The target is the acetyltransferase EpsM from Pseudomonadota.

Target sequence (possibly a single domain): MRITKKLVIMGAGGFGREVHAWLLDSINKGDCKATSDTVWEIAGFITDVYHAPDAYPNLPPILSRIDDYVPEPNTYVVCGIADPAAKKLLTDRLLAKGAEFFTLIHPTVVIGTNVVIGKGTVICPLTVLSTDLVVGDFVTINSSCTVGHDSRTGNYCTLSGHCDVTGGVTLLEGAFLGSHAVIVPKVVVGEYAVIGAGSVVIRKVAPGVTVFGVPAKRISG

Starting binder sequence: LLDRLSPAAQAYVERQAARALASTGPDPALRYYFLRFPDRDLGREVSVTFEWERGKPEPRVIRVR

Co-folded model of the target and the binder:
């Protein structure tokens, strides 16, 4: 007798639609592949942004607004919102209602040894997680990132595509890395700091600041 | 699933999982722990994936390769 487990995508913007594609891969060849005991189903989106039904005809339905979501048995929310502050706000609300979150690790992700990955985290295709590292809760790691040995990625961090987080780096809660950012070894990136796309960060970044460039320098915050 | 490993490898895996749990505290939410190492008695590399499930105090082995 099979149990149906349901996946609900929080957010229906561009990243939410990518998460849908990665969940299909997880069903076809990953952690959500059907077994004798379990089948997985993508039930739909919860979102505060409505889009016309025929703009994206192959998507599952919009089930409700995010704040109207009602947790159900065997139903798991997948985080499809990348902005760290918005992600924290919305996941805190759903957790307070008793929602359970699914950690999505794309089947093409390579993982070394002694790696911890937290709840509600989404790791997109072709990312390499090295060894002896921790990825926290509700982290978003987009495609083709490399995350180095002994690194610590705090809760709610978001790495855009092609980031290089090197050995011993600490990303504190809510740090955001733009596409192609490089963080040199042992650097600490402060809470809710923003690393501009293409930047090379060679020294500590204070909380809440935005840096940009090669080498990265403060530009706001 | 751990019975697919040598007894020495089973003991090692259990120690590493216990250390990982102790260092992160008791959070029964869904979490993953990945361990990859040589099993010298089997003569090959093995990998083990643990999962912590909400409402269950002990982690569950979900994959051994």
């Amino acid at each position: 007798m099979r149990i149906t487990k349901k996946l609900v995508i929080m957010g229906a913007g561009g990243f939410g639609r990518e998460v849908h594609a990665w969940l299909l891969d997880s069903i076809n060849k990953g952690d959500c592949k059907a077994t004798s005991d379990t089948v997985w189903e993508i039930a739909g989106f919860i979102t505060d942004v409505y889009h016309a039904p025929d703009a994206y005809p192959n998507l599952p339905p919009i089930l409700s607004r995010i704040d109207d979501y009602v947790p159900e048995p065997n139903t798991y929310v997948v985080c499809g919102i990348a902005d760290p502050a918005a992600k924290k706000l919305l996941t805190d609300r759903l957790l307070a209602k008793g929602a359970e979150f699914f950690t999505l690790i794309h089947p093409t992700v390579v993982i070394g040894t002694n790696v911890v990955i937290g709840k509600g985290t989404v790791i997109c295709p072709l990312t390499v997680l090295s060894t002896d590292l921790v990825v926290g809760d509700f982290v978003t790691i987009n495609s083709s990132c490399t995350v180095g040995h002994d690194s610590r990625t705090g809760n709610y961090c978001t790495l855009s595509g092609h980031c290089d987080v090197t050995g011993g780096v600490t990303l504190l809660e809510g740090a955001f890395l733009g596409s192609h950012a490089v963080i040199v070894p042992k650097v600490v990136v402060g809470e809710y700091a923003v690393i501009g796309a293409g930047s090379v960060v060679i020294r500590k970044v204070a909380p809440g600041v935005t840096v940009f460039g090669v080498p990265a320098k403060r530009i706001s915050g | 699933l751990l019975d697919r490993l040598s007894p020495a490898a089973q003991a090692y895996v259990e120690r590493q999982a216990a250390r990982a749990l102790a260092s992160t505290g008791p959070d029964p939410a869904l979490r993953y722990y990945f361990l990859r190492f040589p099993d010298r008695d089997l003569g090959r590399e093995v990998s083990v994936t643990f999962e912590w499930e909400r409402g269950k105090p002990e982690p569950r082995v979900i994959r051994v390769r």

All structures and changes in binding described here are computed predictions, not laboratory measurements.

## Design 1: S23R and Y33A

Binder S23, in the helix, has no stable contact with the target. Binder Y33, in the first strand, hydrogen-bonds to target N114 and lies against N114, V115 and V116. The S23R/Y33A variant is predicted to bind more strongly than the starting design and becomes the baseline.

R23 hydrogen-bonds to target N114 and to the backbones of N114 and L133, and touches V134, while A33 only grazes V115 and V116. Binder Y32, F34 and T49 gain contacts around target C32 and K33. The reach of arginine may outweigh the lost ring, but this design does not separate the two mutations.

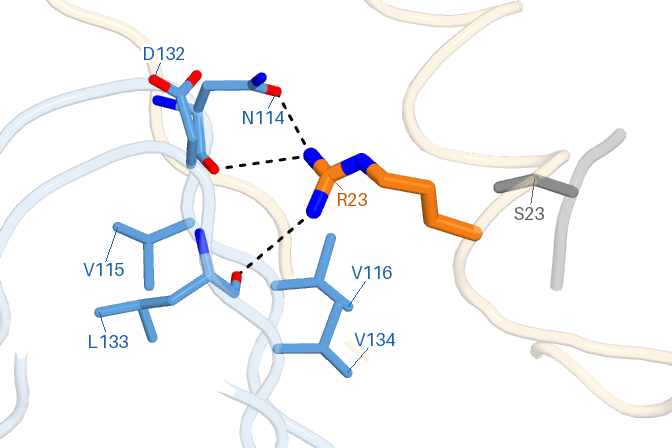
S23R beside target N114, L133 and V134, with the old side chain in gray, the new one in orange and target residues in blue. The close-ups each come from a single predicted structure, whose polar contacts are dashed; some don't hold up in repeat predictions, and the text doesn't count them.

## Design 2: R23E and F34R

Binder R23 hydrogen-bonds to target N114 and L133. Binder F34, in the first strand, sits among target C32, I105, I111, V115 and I117, and its backbone pairs with those of N114 and V115. Predicted binding with R23E and F34R worsens sharply, and the baseline stands.

No reliable bound structure emerges. Glutamate cannot donate arginine's hydrogen bonds, and a charge at position 34 would face hydrophobic side chains, so either mutation could be responsible.

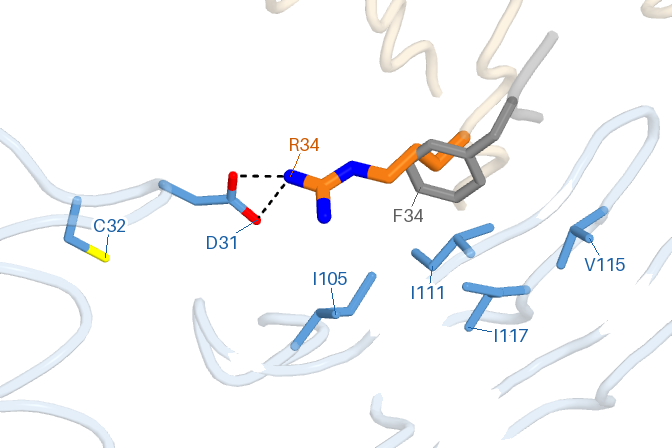
F34R among target C32, I105, I111, V115 and I117.

## Design 3: L30G

Binder L30, in the first strand, only brushes target E100, F101, T103, G118 and K119. L30G is computed to be favorable for binding and joins the baseline.

G30 keeps marginal contact with target T103, G118 and K119, so the contacts do not explain the gain. Removing a bulky side chain may let the strand settle more easily against the target.

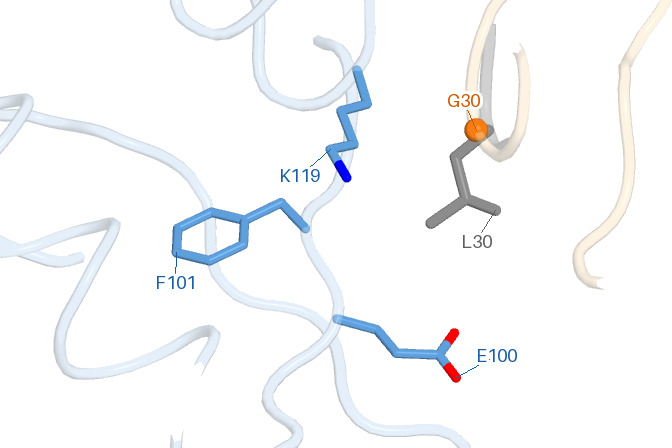
L30G near target E100, F101 and K119.

## Design 4: A33Y

Binder A33 scarcely reaches target V115 and V116, and A33Y returns the starting residue to this position. The variant is expected to bind far more strongly than the baseline and replaces it.

Y33 again hydrogen-bonds to target N114 and covers N114, V115 and V116. Binder R23 shifts from the target's N114 and L133 backbones to that of D132. Tyrosine probably suits this target strand because it combines a broad ring with a polar tip. The result also implies that S23R supplies the gain in design 1.

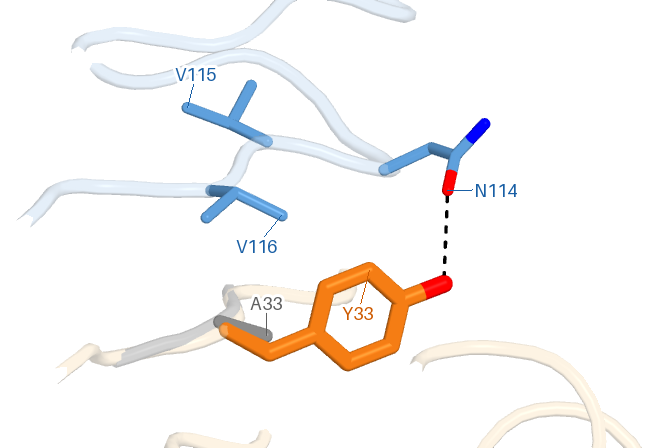
A33Y against target N114, V115 and V116.

## Design 5: R23Y and L35T

Binder R23 now hydrogen-bonds to target N114 and the D132 backbone, while its own backbone bonds to R152. Binder L35, in the first strand, lightly touches target T113 and N114. Modelled binding with R23Y and L35T falls steeply, and neither is kept.

The binder cannot be placed on the target with confidence. Losing arginine's hydrogen bonds is a plausible cause, though L35T may contribute.

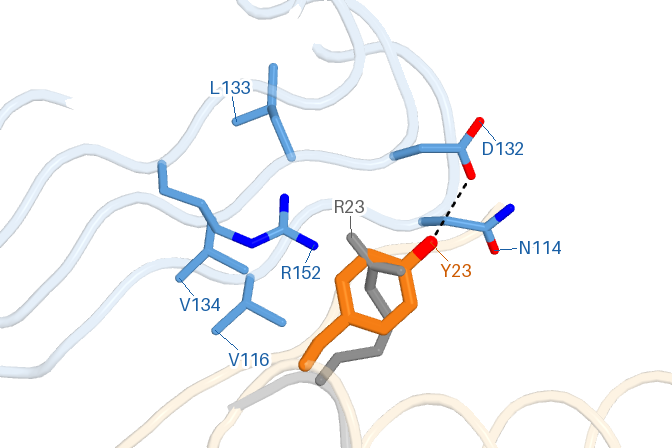
R23Y near target N114, V116, D132 and R152.

## Design 6: F34Y and T49V

Binder F34 occupies the hydrophobic patch around target I105, I111 and I117. Binder T49, in the second strand, hydrogen-bonds to the target C32 backbone and touches K33. Together, F34Y and T49V are predicted to be highly unfavorable, leaving the baseline unchanged.

Y34 retains the isoleucine contacts and backbone pairing but no longer packs against target C32 or V115. V49 has no lasting contact, and binder I62 and R63 lose target K33. A hydroxyl added in a nonpolar site and one removed from a hydrogen bond could each be costly.

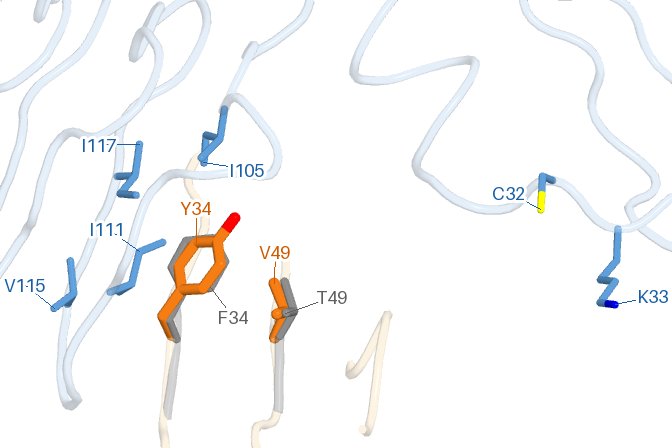
F34Y and T49V with target C32, K33, I105, I111 and I117.

## Design 7: R36N and E58R

Binder R36, in the first strand, hydrogen-bonds to the target I111 backbone and, through its own backbone, to T113. Binder E58 lies in a loop without stable target contact. The R36N/E58R variant is predicted to bind much more weakly than the baseline and is set aside.

N36 keeps both bonds and adds one to the target G112 backbone, while R58 remains unengaged. These local contacts do not explain the loss. Binder R23 also loses its hold on target D132, but neither mutation can be singled out.

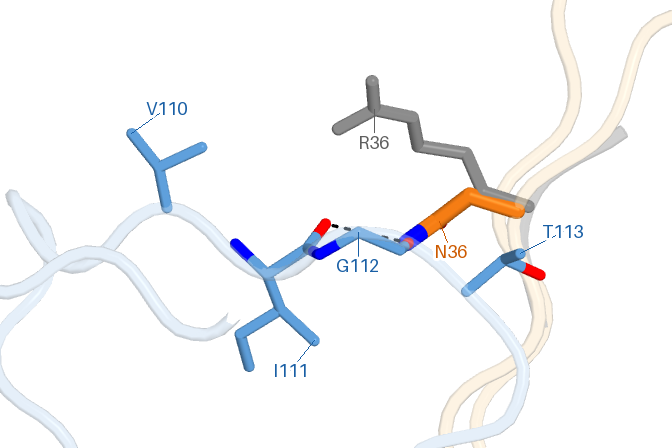
R36N beside target V110, I111, G112 and T113.

## Design 8: W52V

Binder W52, in the second strand, rests on target V116. Computed binding with W52V worsens greatly, so tryptophan stays.

V52 makes no persistent contact, and binder R23 loses its packing against target N114 and D132. Valine is hydrophobic too, but is probably too short to reach V116 from this strand.

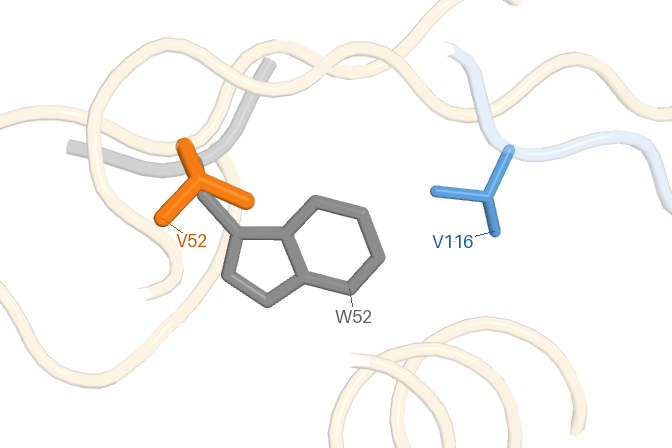
W52V opposite target V116.

## Design 9: R31E

Binder R31, in the first strand, lies against target G118 and forms a salt bridge with D137. R31E is strongly unfavorable for predicted binding and is not carried forward.

E31 still touches target G118 but puts a negative charge close to D137. Replacing attraction with repulsion is the likely cause of the loss.

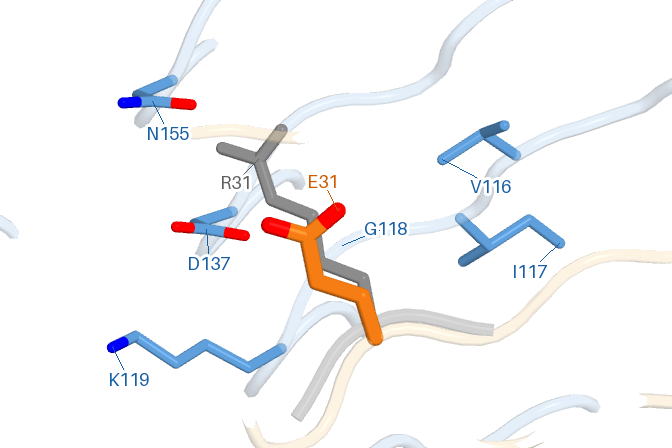
R31E near target G118, K119, D137 and N155.

## Design 10: Y33S

Binder Y33 spans target N114 to V116 and hydrogen-bonds to N114. The Y33S variant is expected to show far weaker binding, and the baseline is retained.

S33 only skims target V115 and V116, and binder Y32, F34 and T49 lose contacts with target C32 and K33. Serine resembles alanine here, suggesting that a hydroxyl is of little use without the ring's reach and surface.

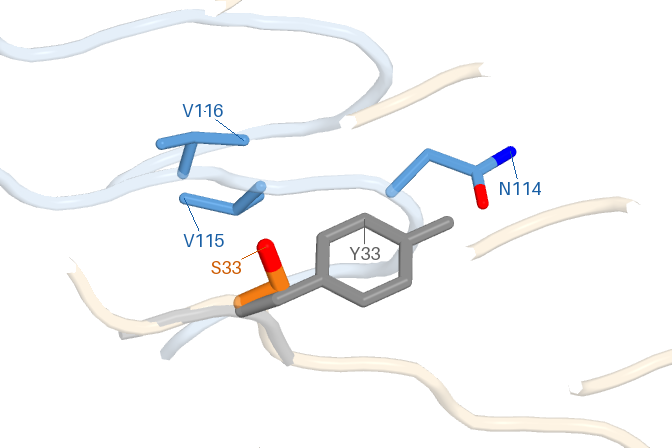
Y33S against target N114, V115 and V116.

## Design 11: R63D

Binder R63, in the third strand, lies along target C32 and K33 and hydrogen-bonds to the A34 backbone. Predicted binding with R63D worsens, though less drastically than with Y33S, and arginine is kept.

D63 has only glancing contact with target C32 and A34. Aspartate probably lacks both the length to follow this target loop and a donor group for the hydrogen bond.

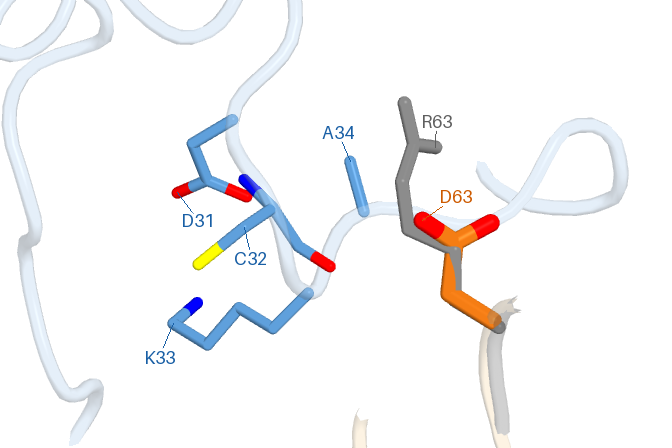
R63D beside target D31, C32, K33 and A34.

## Design 12: R23Y

R23Y, here without L35T, replaces the binder arginine that engages target N114, D132 and R152. Its modelled effect on binding is very unfavorable, and the baseline stands.

Y23 leans on target V116 and makes none of the former hydrogen bonds, while binder Y32, F34 and T49 lose contacts at target C32 and K33. Ring packing apparently cannot replace the polar contacts. This mutation alone could explain much of the loss in design 5.

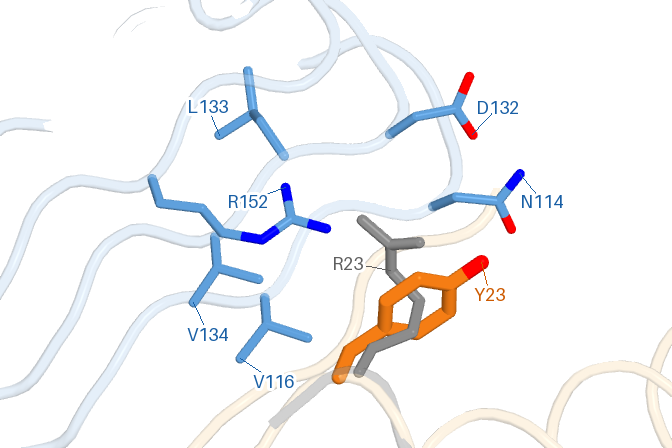
R23Y with target N114, V116, D132 and R152.

## Design 13: R23H

The side chain of binder R23 extends from the helix to target N114 and D132. The R23H variant is predicted to bind far more weakly than the baseline and is dropped.

H23 forms no stable contact, and binder R63 loses its packing against target K33. Histidine can donate hydrogen bonds, but seems too short to deliver them across this gap.

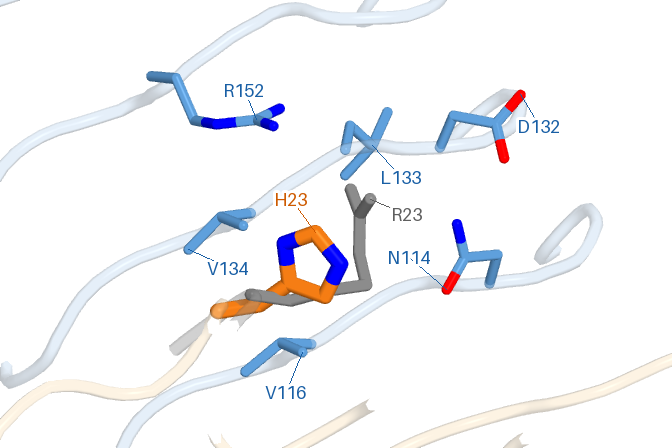
R23H facing target N114, D132, L133 and R152.

## Design 14: R23V

R23V puts a small, branched side chain where the binder's arginine bonds to target N114 and D132. Computed binding deteriorates markedly, so R23 remains.

V23 just grazes target V116, and neighboring binder T24 loses its contact with that residue. Valine's lack of reach and polar groups probably accounts for the result, and its low helix propensity may add to it.

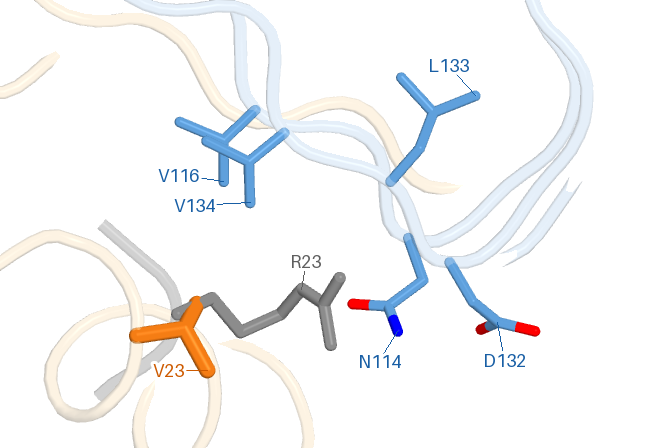
R23V near target N114, V116 and D132.

## Design 15: F34W

Binder F34 fits against target C32, I105, I111, V115 and I117. F34W is predicted to be highly unfavorable for binding and is not adopted.

Like Y34, W34 keeps the backbone pairing and isoleucine contacts but loses packing against target C32 and V115. Binder R63 also releases target K33 and A34. The site appears to match phenylalanine closely, and a larger ring may disturb the fit against the adjacent target loop.

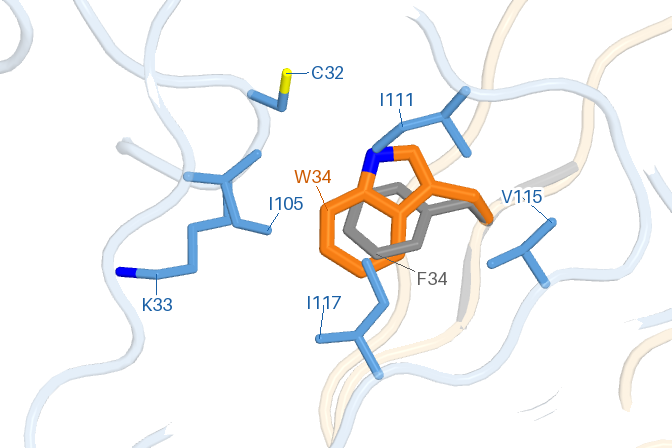
F34W among target C32, I105, I111, V115 and I117.

## Design 16: A11R and Y33L

Binder A11, in the helix, has no consistent target contact, whereas Y33 covers target N114 to V116. The A11R/Y33L variant is expected to bind much more weakly, and the baseline is unchanged.

R11 gains no contact. L33 touches target N114 but loses the hydrogen bond and the packing against V115 and V116. Given the results with alanine and serine, Y33L is the likelier cause, although an effect of A11R cannot be excluded.

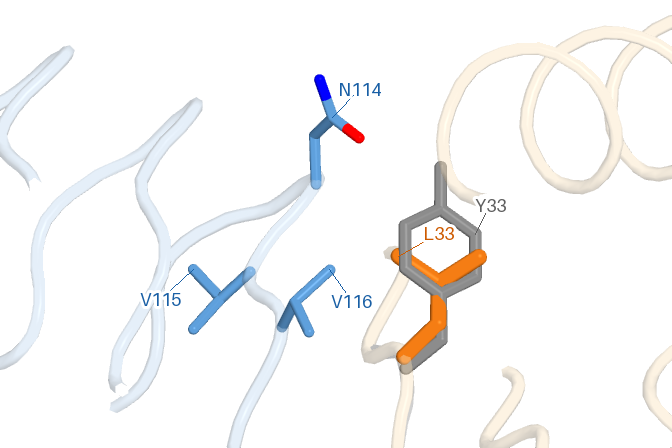
Y33L against target N114, V115 and V116.

## Design 17: G30I

Binder G30 makes faint contact with target T103, G118 and K119. Modelled binding with G30I worsens substantially, and glycine is retained.

I30 finds no stable partner, and binder R23 loses its contacts with target D132. Both leucine and isoleucine fare worse than glycine, which suggests a need for little bulk or a flexible backbone, though the local contacts do not establish either.

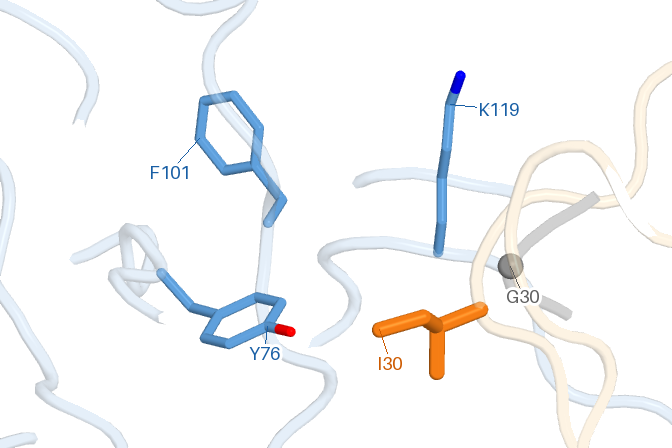
G30I near target Y76, F101 and K119.

## Design 18: R23N and Y33Q

Binder R23 and Y33 both hydrogen-bond to target N114, with R23 also reaching D132 and Y33 covering V115 and V116. Combined, R23N and Y33Q are computed to be strongly unfavorable, and neither is kept.

The prediction yields no dependable arrangement of the complex. Both amides can form hydrogen bonds, but they probably miss arginine's length and tyrosine's flat surface. Their separate effects are unresolved.

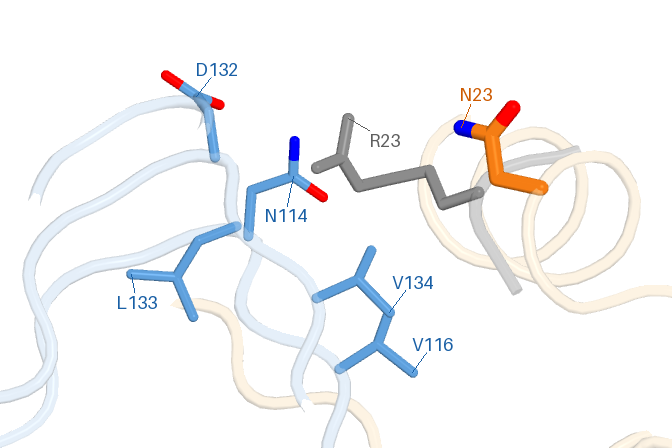
R23N facing target N114, D132, L133 and V134.

## The best design and what the target favors

Design 4 is the best overall. It differs from the start by S23R and L30G, is predicted to bind far more strongly, and has a confidently modelled interface.

Final binder sequence: LLDRLSPAAQAYVERQAARALARTGPDPAGRYYFLRFPDRDLGREVSVTFEWERGKPEPRVIRVR

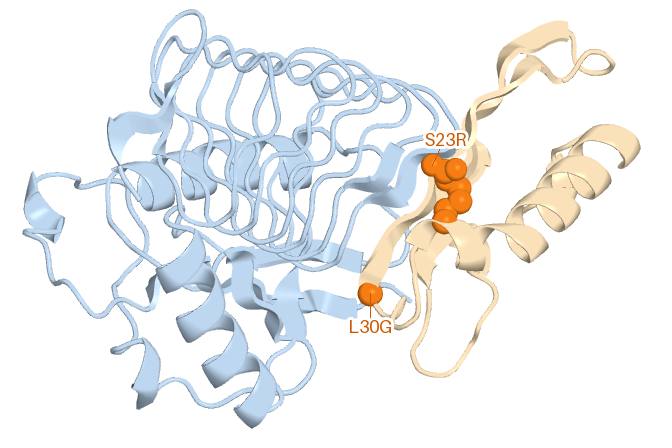
The final complex, with the target in pale blue, the binder in pale orange and the S23R and L30G changes as orange spheres.

The predictions favor a binder strand that pairs, backbone to backbone, with target N114, V115 and I117 through binder Y32 and F34. Position 34 does best as phenylalanine, fitted to the hydrophobic patch around target I105, I111 and I117. Position 33 does best as tyrosine, which covers target N114 to V116 and hydrogen-bonds to N114. On the same strand, glycine is preferred at position 30, and arginine at 31 complements target D137.

Around this strand, the predictions favor side chains with reach: arginine at binder position 23 for target N114 and D132, tryptophan at 52 for V116, and arginine at 63 for the loop from C32 to A34. Binder R36 and T49 add hydrogen bonds to the target backbone, though their individual importance is less certain because each is changed only alongside another mutation.

The predictions disfavor acidic residues at binder positions 31 and 63, bulky aliphatic residues at 30, a larger or more polar side chain at 34, loss of the aromatic ring at 33 or 52, and shorter or aromatic replacements for arginine at 23.